Substitutions in an antibody Fv against a Bifidobacteriaceae toxin

A loop arginine set a positive charge right beside an aromatic and aliphatic patch on the target, a toxin from Bifidobacteriaceae (possibly just one domain of it). Every structure and effect described here was computed, and none was measured.

Target sequence: MNIFPSALKHGITPEQSVYVVEHALKIYELDNDPLKLLYLGADDKGTLLEVIATQTKYGHTIIHSMKMRTQYKKLLNTKRR

Starting Fv: VH: EVQLQQSGAELVKPGASVKLSCTASGFPLDVESFHWVKQRPEQGLEWIGRISAYSGKAKYDPKFQGKATITADTSSNTAYLQLSSLTSEDTAVYYCAREDLVLYWGQGTTLTVSS VL: DIVLTQSQKFMSTSVGDRVSVTCKASQNIFRQLAWYQQKPGQSPKALIYSADLRESGVPDRFTGSGSGTDFTLTISNVQSEDLAEYFCQQTLKSRLTFGGGTKLEIK

The predicted pose of the binder on its target:
Amino acid sequence: MNIFPSALKHGITPEQSVYVVEHALKIYELDNDPLKLLYLGADDKGTLLEVIATQTKYGHTIIHSMKMRTQYKKLLNTKRR
Amino acid sequence: EVQLQQSGAELVKPGASVKLSCTASGFPLDVESFHWVKQRPEQGLEWIGRISAYSGKAKYDPKFQGKATITADTSSNTAYLQLSSLTSEDTAVYYCAREDLVLYWGQGTTLTVSS
Amino acid sequence: DIVLTQSQKFMSTSVGDRVSVTCKASQNIFRQLAWYQQKPGQSPKALIYSADLRESGVPDRFTGSGSGTDFTLTISNVQSEDLAEYFCQQTLKSRLTFGGGTKLEIK
């Protein structure tokens, strides 16, 4: 799992981001050319995060990570949305 | 901060072709996608296409298919926009922009197509 | 295609006022929306990404809000240097689309 500098802008460590990608509560496909995914979940200490990963020449790469905002917390109460 | 330096203004005749350039500094061209955008005062911002840092391949808005060719040279960190069969409708400012979580824009290149 | 509509083409205001520029998407774009400022004679400059995240160096009087289809750029305590055109842009799909723009005039 690769991580771009943009994923560090909001004080989330690579370990936190990878944990959420591996244990996501919800996954949304944002785009498929290339594949871009939104992961919603908790890190190993229970902090809710929103994480975006996309395909790059380095493989699946985390490009954005931050504490989950309120609009995305609402999505945890649905099966798909 | 990342800077994008675009080639200078062009004055060309109808029917000709032109190749505009955009050189990046502060990041490698093959890390993030590059976009080209056309701006005319009454038409707003029109996406022409992009070259993917992932695949190295270009993708175009249907309006520019056959008109535009987007290429990149990673050794010189430069992206190119070639426009063919120029008409007065191609008179515009052309921007390159690199895509991070948001677009960062070059200074623009003015193209004037005049007889 | 994802269509972005900025219903206000022109707005006029005074220094110190609060104005809101709206952008409506034709489909859910989550929070994948950016705002740009284009001052006369200049290229666009990024203000907001991911709906409400301010770019470095952007004054805190610029605030983004919204999610899904309805988004707003709010400029509090408007300054004379805020004379510009403001564009929204969806960042969901690699095929980019832009709002038609809103020109802000300062009386």

Heavy and light chain residues carry the prefixes H: and L:, and target residues carry none. Numbering is sequential along each chain, not by an antibody scheme. That arginine was R69, and the patch comprised Y28 and L30 on a strand and Y72 and L75 on a helix.

The first variant was H:Y54M + L:Y49D + L:L92Y. H:Y54 in CDR-H2 had rested on P34, Q55 and T56, and framework L:Y49 had hydrogen-bonded to H10. L:L92 in CDR-L3 had touched L30 and made a backbone hydrogen bond to K36. Predicted affinity fell sharply. No reliable pose emerged, so the loss could not be traced to any one substitution.

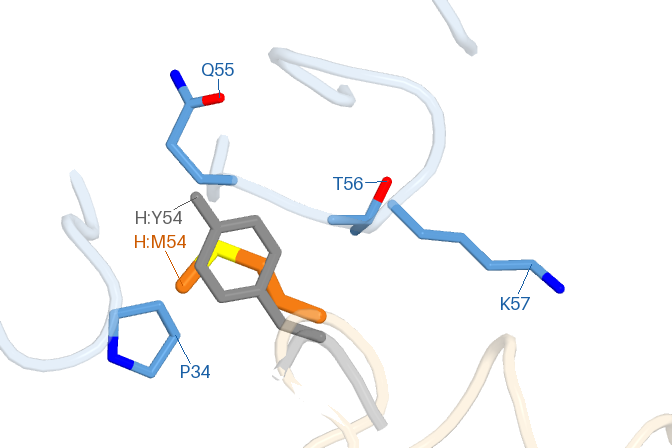
H:Y54M near P34, Q55, T56 and K57, with the old side chain gray, the new one orange and target residues blue. In every panel, a dashed line is a polar contact in that particular model; some don't hold up in repeat predictions, and the text doesn't count them.

H:V31D alone replaced a CDR-H1 valine that lay against F4. This variant was predicted to bind far worse, and its placement was uncertain. A carboxylate may have been a poor substitute for a nonpolar contact with the ring in this background.

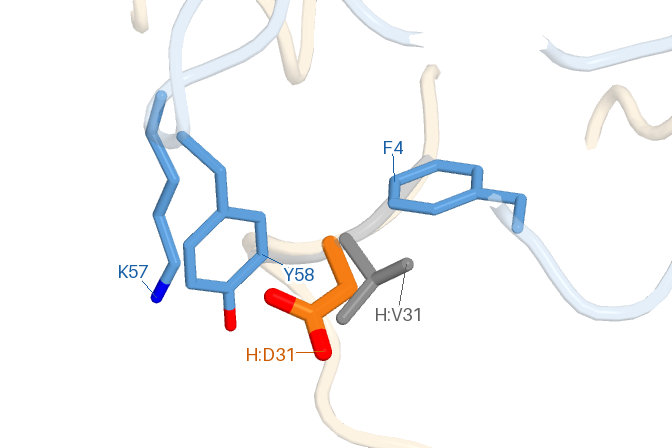
H:V31D laid onto the earlier design's pose, with F4, K57 and Y58.

H:Y54M + H:Y104F + L:L92F changed the tyrosine on P34, Q55 and T56, a CDR-H3 tyrosine that grazed K9, and the leucine on L30. The combination was predicted to diminish binding greatly and gave no dependable pose. Like the first variant, it paired H:M54 with a large ring at L:92, and either could have been responsible.

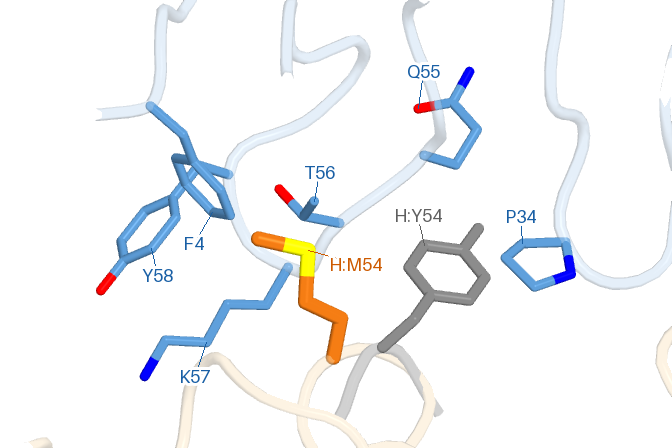
H:Y54M laid onto the earlier design's pose, near P34, Q55, T56 and K57.

H:L101M altered the CDR-H3 leucine that sat against the strand residues I63 and H64. Predicted affinity rose, making this the best design so far. Methionine kept the same partners, and its longer, flexible side chain perhaps fitted them more closely.

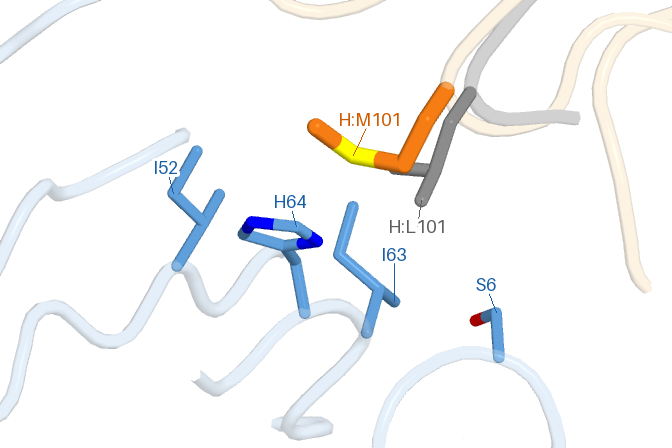
H:L101M beside S6, I52, I63 and H64.

Next came L:R31M + L:L53N + L:L92H. L:R31 in CDR-L1 had lain along R69, Q71 and Y72, bringing like charges together. L:L53 in CDR-L2 had touched M66 and R69, and L:L92 had contacted L30 and K36. The variant was predicted to bind better, and all three substitutions were carried forward. L:M31 preserved the packing and a backbone hydrogen bond to Y72, L:N53 hydrogen-bonded to H10, and L:H92 bonded to the L30 backbone in place of K36. L:F30 also reached L38. Relief of repulsion with R69 was a plausible contributor, though it was not isolated.

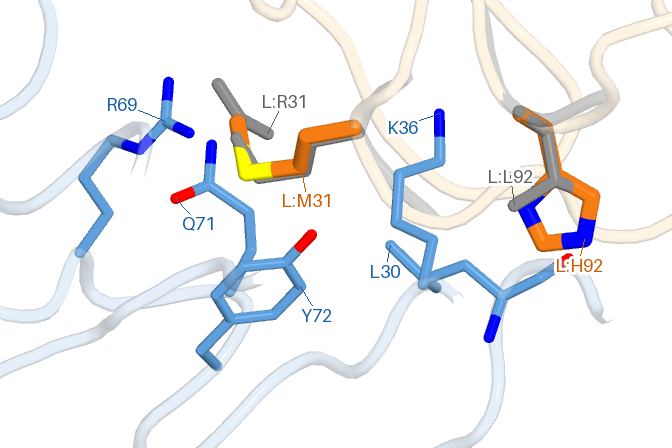
L:R31M and L:L92H with L30, K36, R69, Q71 and Y72.

In H:D100T + H:M101Y + L:F30I, the outgoing aspartate had only brushed S6 and the methionine had covered I63 and H64. The CDR-L1 phenylalanine had spanned Y28, L30, L38, Y72 and L75. Predicted affinity dropped steeply. H:T100 hardly met I63, H:Y101 turned to S6 and K9, and L:I30 retained just Y28 and Y72. New salt bridges to D33 and K36 apparently could not offset the lost nonpolar packing.

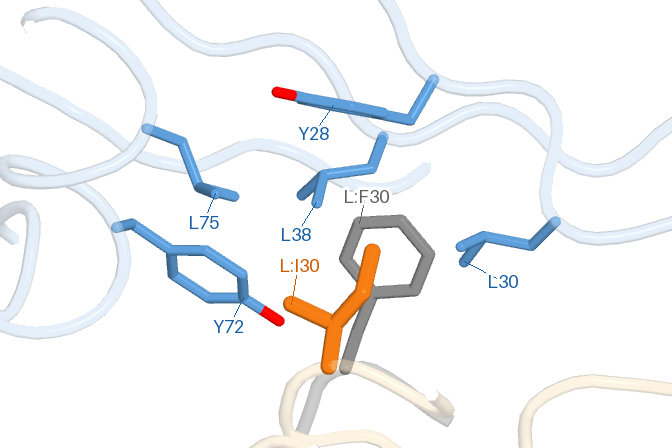
L:F30I against Y28, L30, L38, Y72 and L75.

H:Y54D + L:F30L + L:Q32M replaced the tyrosine then on Q55, T56 and K57, the same phenylalanine, and a CDR-L1 glutamine touching L30. Predicted binding was essentially unchanged, and the variant was not kept. H:D54 held only T56 and L:L30 only Y72, but L:M32 reached I52 as well as L30. H:M101 also met I52, and H:D100 hydrogen-bonded to S6. These gains may have balanced the loss of the rings.

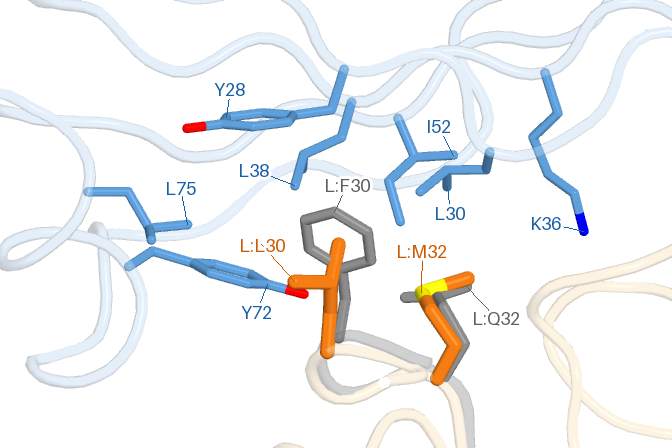
L:F30L and L:Q32M among Y28, L30, L38, I52, Y72 and L75.

H:V31I + H:D100H + L:E55K changed the valine on F4 and acidic residues that lightly touched S6 and K9, respectively. It was predicted to bind much worse. Without a trustworthy pose the cause stayed open, although a lysine near K9 could have been repelled.

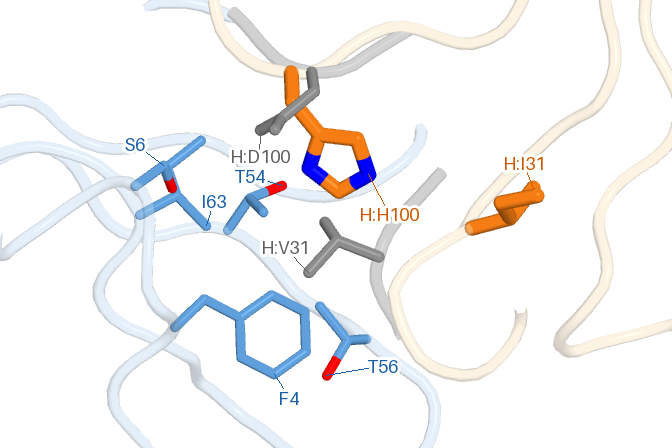
H:D100H and H:V31I laid onto the earlier design's pose, near F4, S6, T56 and I63.

H:Y104E + L:E55T + L:S94R replaced two residues at the fringe of K9, along with a CDR-L3 serine hydrogen-bonded to D31 and the D33 backbone. A large fall in predicted affinity followed, with no settled pose. Arginine might have been too bulky for the serine's place despite the acidic neighbors, but it was not tested alone.

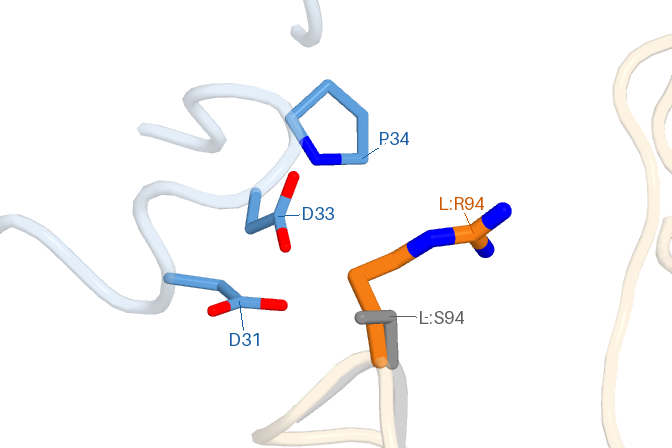
L:S94R laid onto the earlier design's pose, with D31, D33 and P34.

H:K59T + L:F30Y + L:T91N changed a CDR-H2 lysine salt-bridged to D33, the phenylalanine on the nonpolar patch, and a threonine whose backbone bonded to K36. This set was predicted to diminish binding. L:N91 kept the backbone bond, but H:T59 had no lasting contact and L:Y30 lost L38 and L75. The missing charge pair or the added hydroxyl could each have cost something.

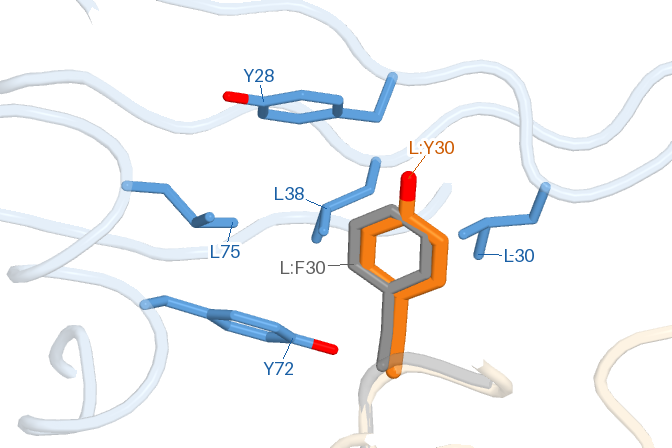
L:F30Y with Y28, L30, L38, Y72 and L75.

L:F30G, on its own, removed the ring that spanned Y28, L30, L38, Y72 and L75. The variant was predicted to bind far worse. Glycine made no stable contact, suggesting that the patch needed a sizeable nonpolar side chain, though added loop flexibility may also have mattered.

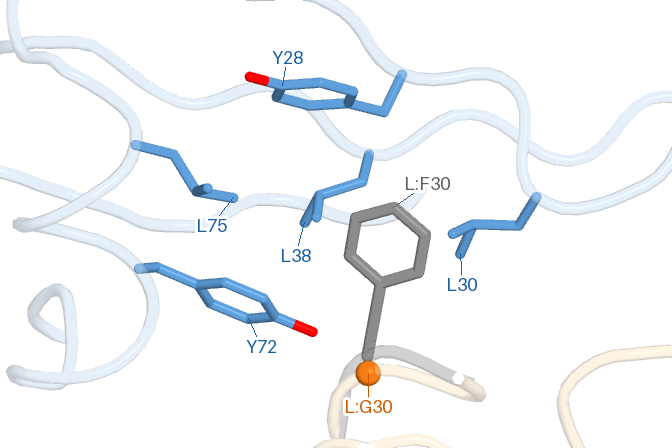
L:F30G facing Y28, L30, L38, Y72 and L75.

H:V31D + L:Q32M + L:L96Y replaced the valine on F4, the glutamine on L30 and a CDR-L3 leucine with no steady target contact. Together they were predicted to boost binding, and this became the best design so far. H:D31 formed a salt bridge with K57 and both packed against and hydrogen-bonded to Y58. L:M32 covered L30 and I52, while L:Y96 stayed off the target. H:R50 gained a salt bridge to D33, and L:N53 lost its hydrogen bond to H10. Since H:V31D alone had sharply lowered predicted affinity in the starting design, its effect seemed to depend on the other substitutions present.

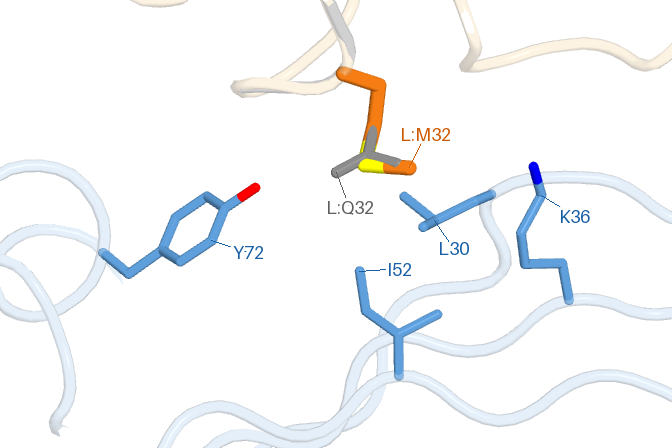
L:Q32M with L30, K36, I52 and Y72.

H:Y54F + H:M101Q + L:D52F altered the tyrosine on P34, Q55 and T56, the methionine on I63 and H64, and a CDR-L2 aspartate paired with R69. Predicted affinity fell a long way. H:F54 shifted to K57, H:Q101 hydrogen-bonded to H64 but left I63, and L:F52 moved to Q71. Losing both the R69 salt bridge and the I63 packing probably outweighed a new pairing of H:D100 with K9.

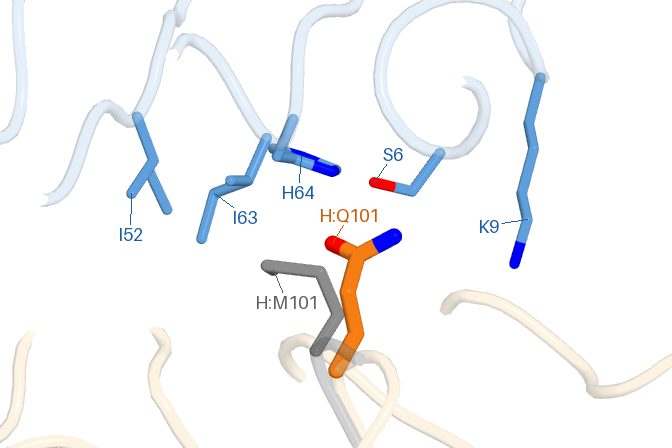
H:M101Q near S6, K9, I52, I63 and H64.

H:D31N + H:R50T + L:S94T changed the aspartate on K57 and Y58, the CDR-H2 arginine on D33, and the serine bonded to D31 and D33. The variant was predicted to bind about as well as the best design so far and was set aside. H:N31 only skimmed F4, H:T50 left the target, and L:T94 kept its bonds to D31. H:D30 moved from K57 to F4, while H:K59 picked up the D33 backbone. The contacts did not explain why losing these salt bridges cost so little.

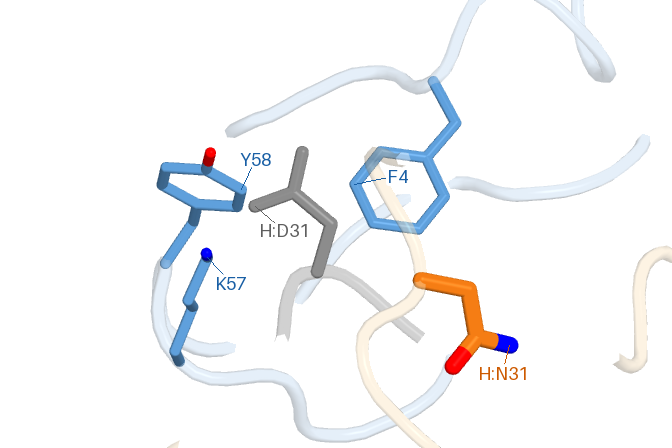
H:D31N with F4, K57 and Y58.

H:D31L + L:M31R + L:M32Y replaced that same aspartate, the methionine along R69, Q71 and Y72, and the methionine on L30 and I52. It was predicted to bind much worse, and no convincing pose was found. Renewed repulsion with R69, crowding by the tyrosine and loss of the K57 pairing were all possible causes.

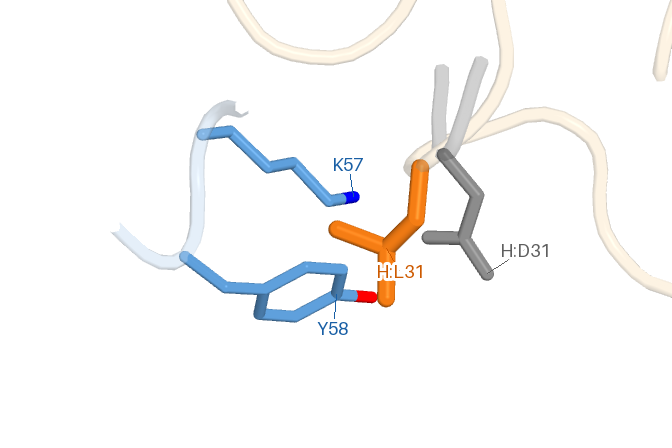
H:D31L laid onto the earlier design's pose, with K57 and Y58.

The best design overall carried H:V31D + H:L101M + L:R31M + L:Q32M + L:L53N + L:L92H + L:L96Y. It was predicted to bind far better than the start, with a confidently modelled interface.

Final Fv: VH: EVQLQQSGAELVKPGASVKLSCTASGFPLDDESFHWVKQRPEQGLEWIGRISAYSGKAKYDPKFQGKATITADTSSNTAYLQLSSLTSEDTAVYYCAREDMVLYWGQGTTLTVSS VL: DIVLTQSQKFMSTSVGDRVSVTCKASQNIFMMLAWYQQKPGQSPKALIYSADNRESGVPDRFTGSGSGTDFTLTISNVQSEDLAEYFCQQTHKSRYTFGGGTKLEIK

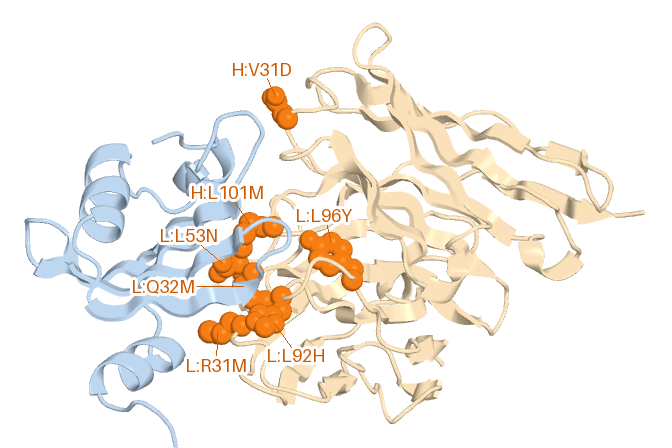
The final complex, with the target pale blue, the binder pale orange and side chains that differ from the start as orange spheres.

Taken together, the predictions favored nonpolar packing bordered by complementary charges. The clearest preferences were phenylalanine at L:30 across the Y28 and Y72 patch and methionine at H:101 on I63 and H64, each supported by a single substitution. Leucine at L:30 was tolerated in a variant that also had L:M32. Combined substitutions favored methionine at L:31 beside R69 and at L:32 over L30 and I52, along with L:N53 near H10 and L:H92 at the L30 backbone.

Around that packing, the favored design set L:D52 against R69, H:K59 against D33, H:Y54 on the stretch by T56, and a small hydroxyl residue at L:94 by D31. H:D30 and H:D31 paired with K57 and H:R50 with D33, but these pairings appeared dispensable, and H:D31 suited only the later background. The predictions argued most directly against stripping the side chain from L:30. With less certainty, they also disfavored a positive charge next to R69, tyrosine or glutamine at H:101, and large rings at L:92.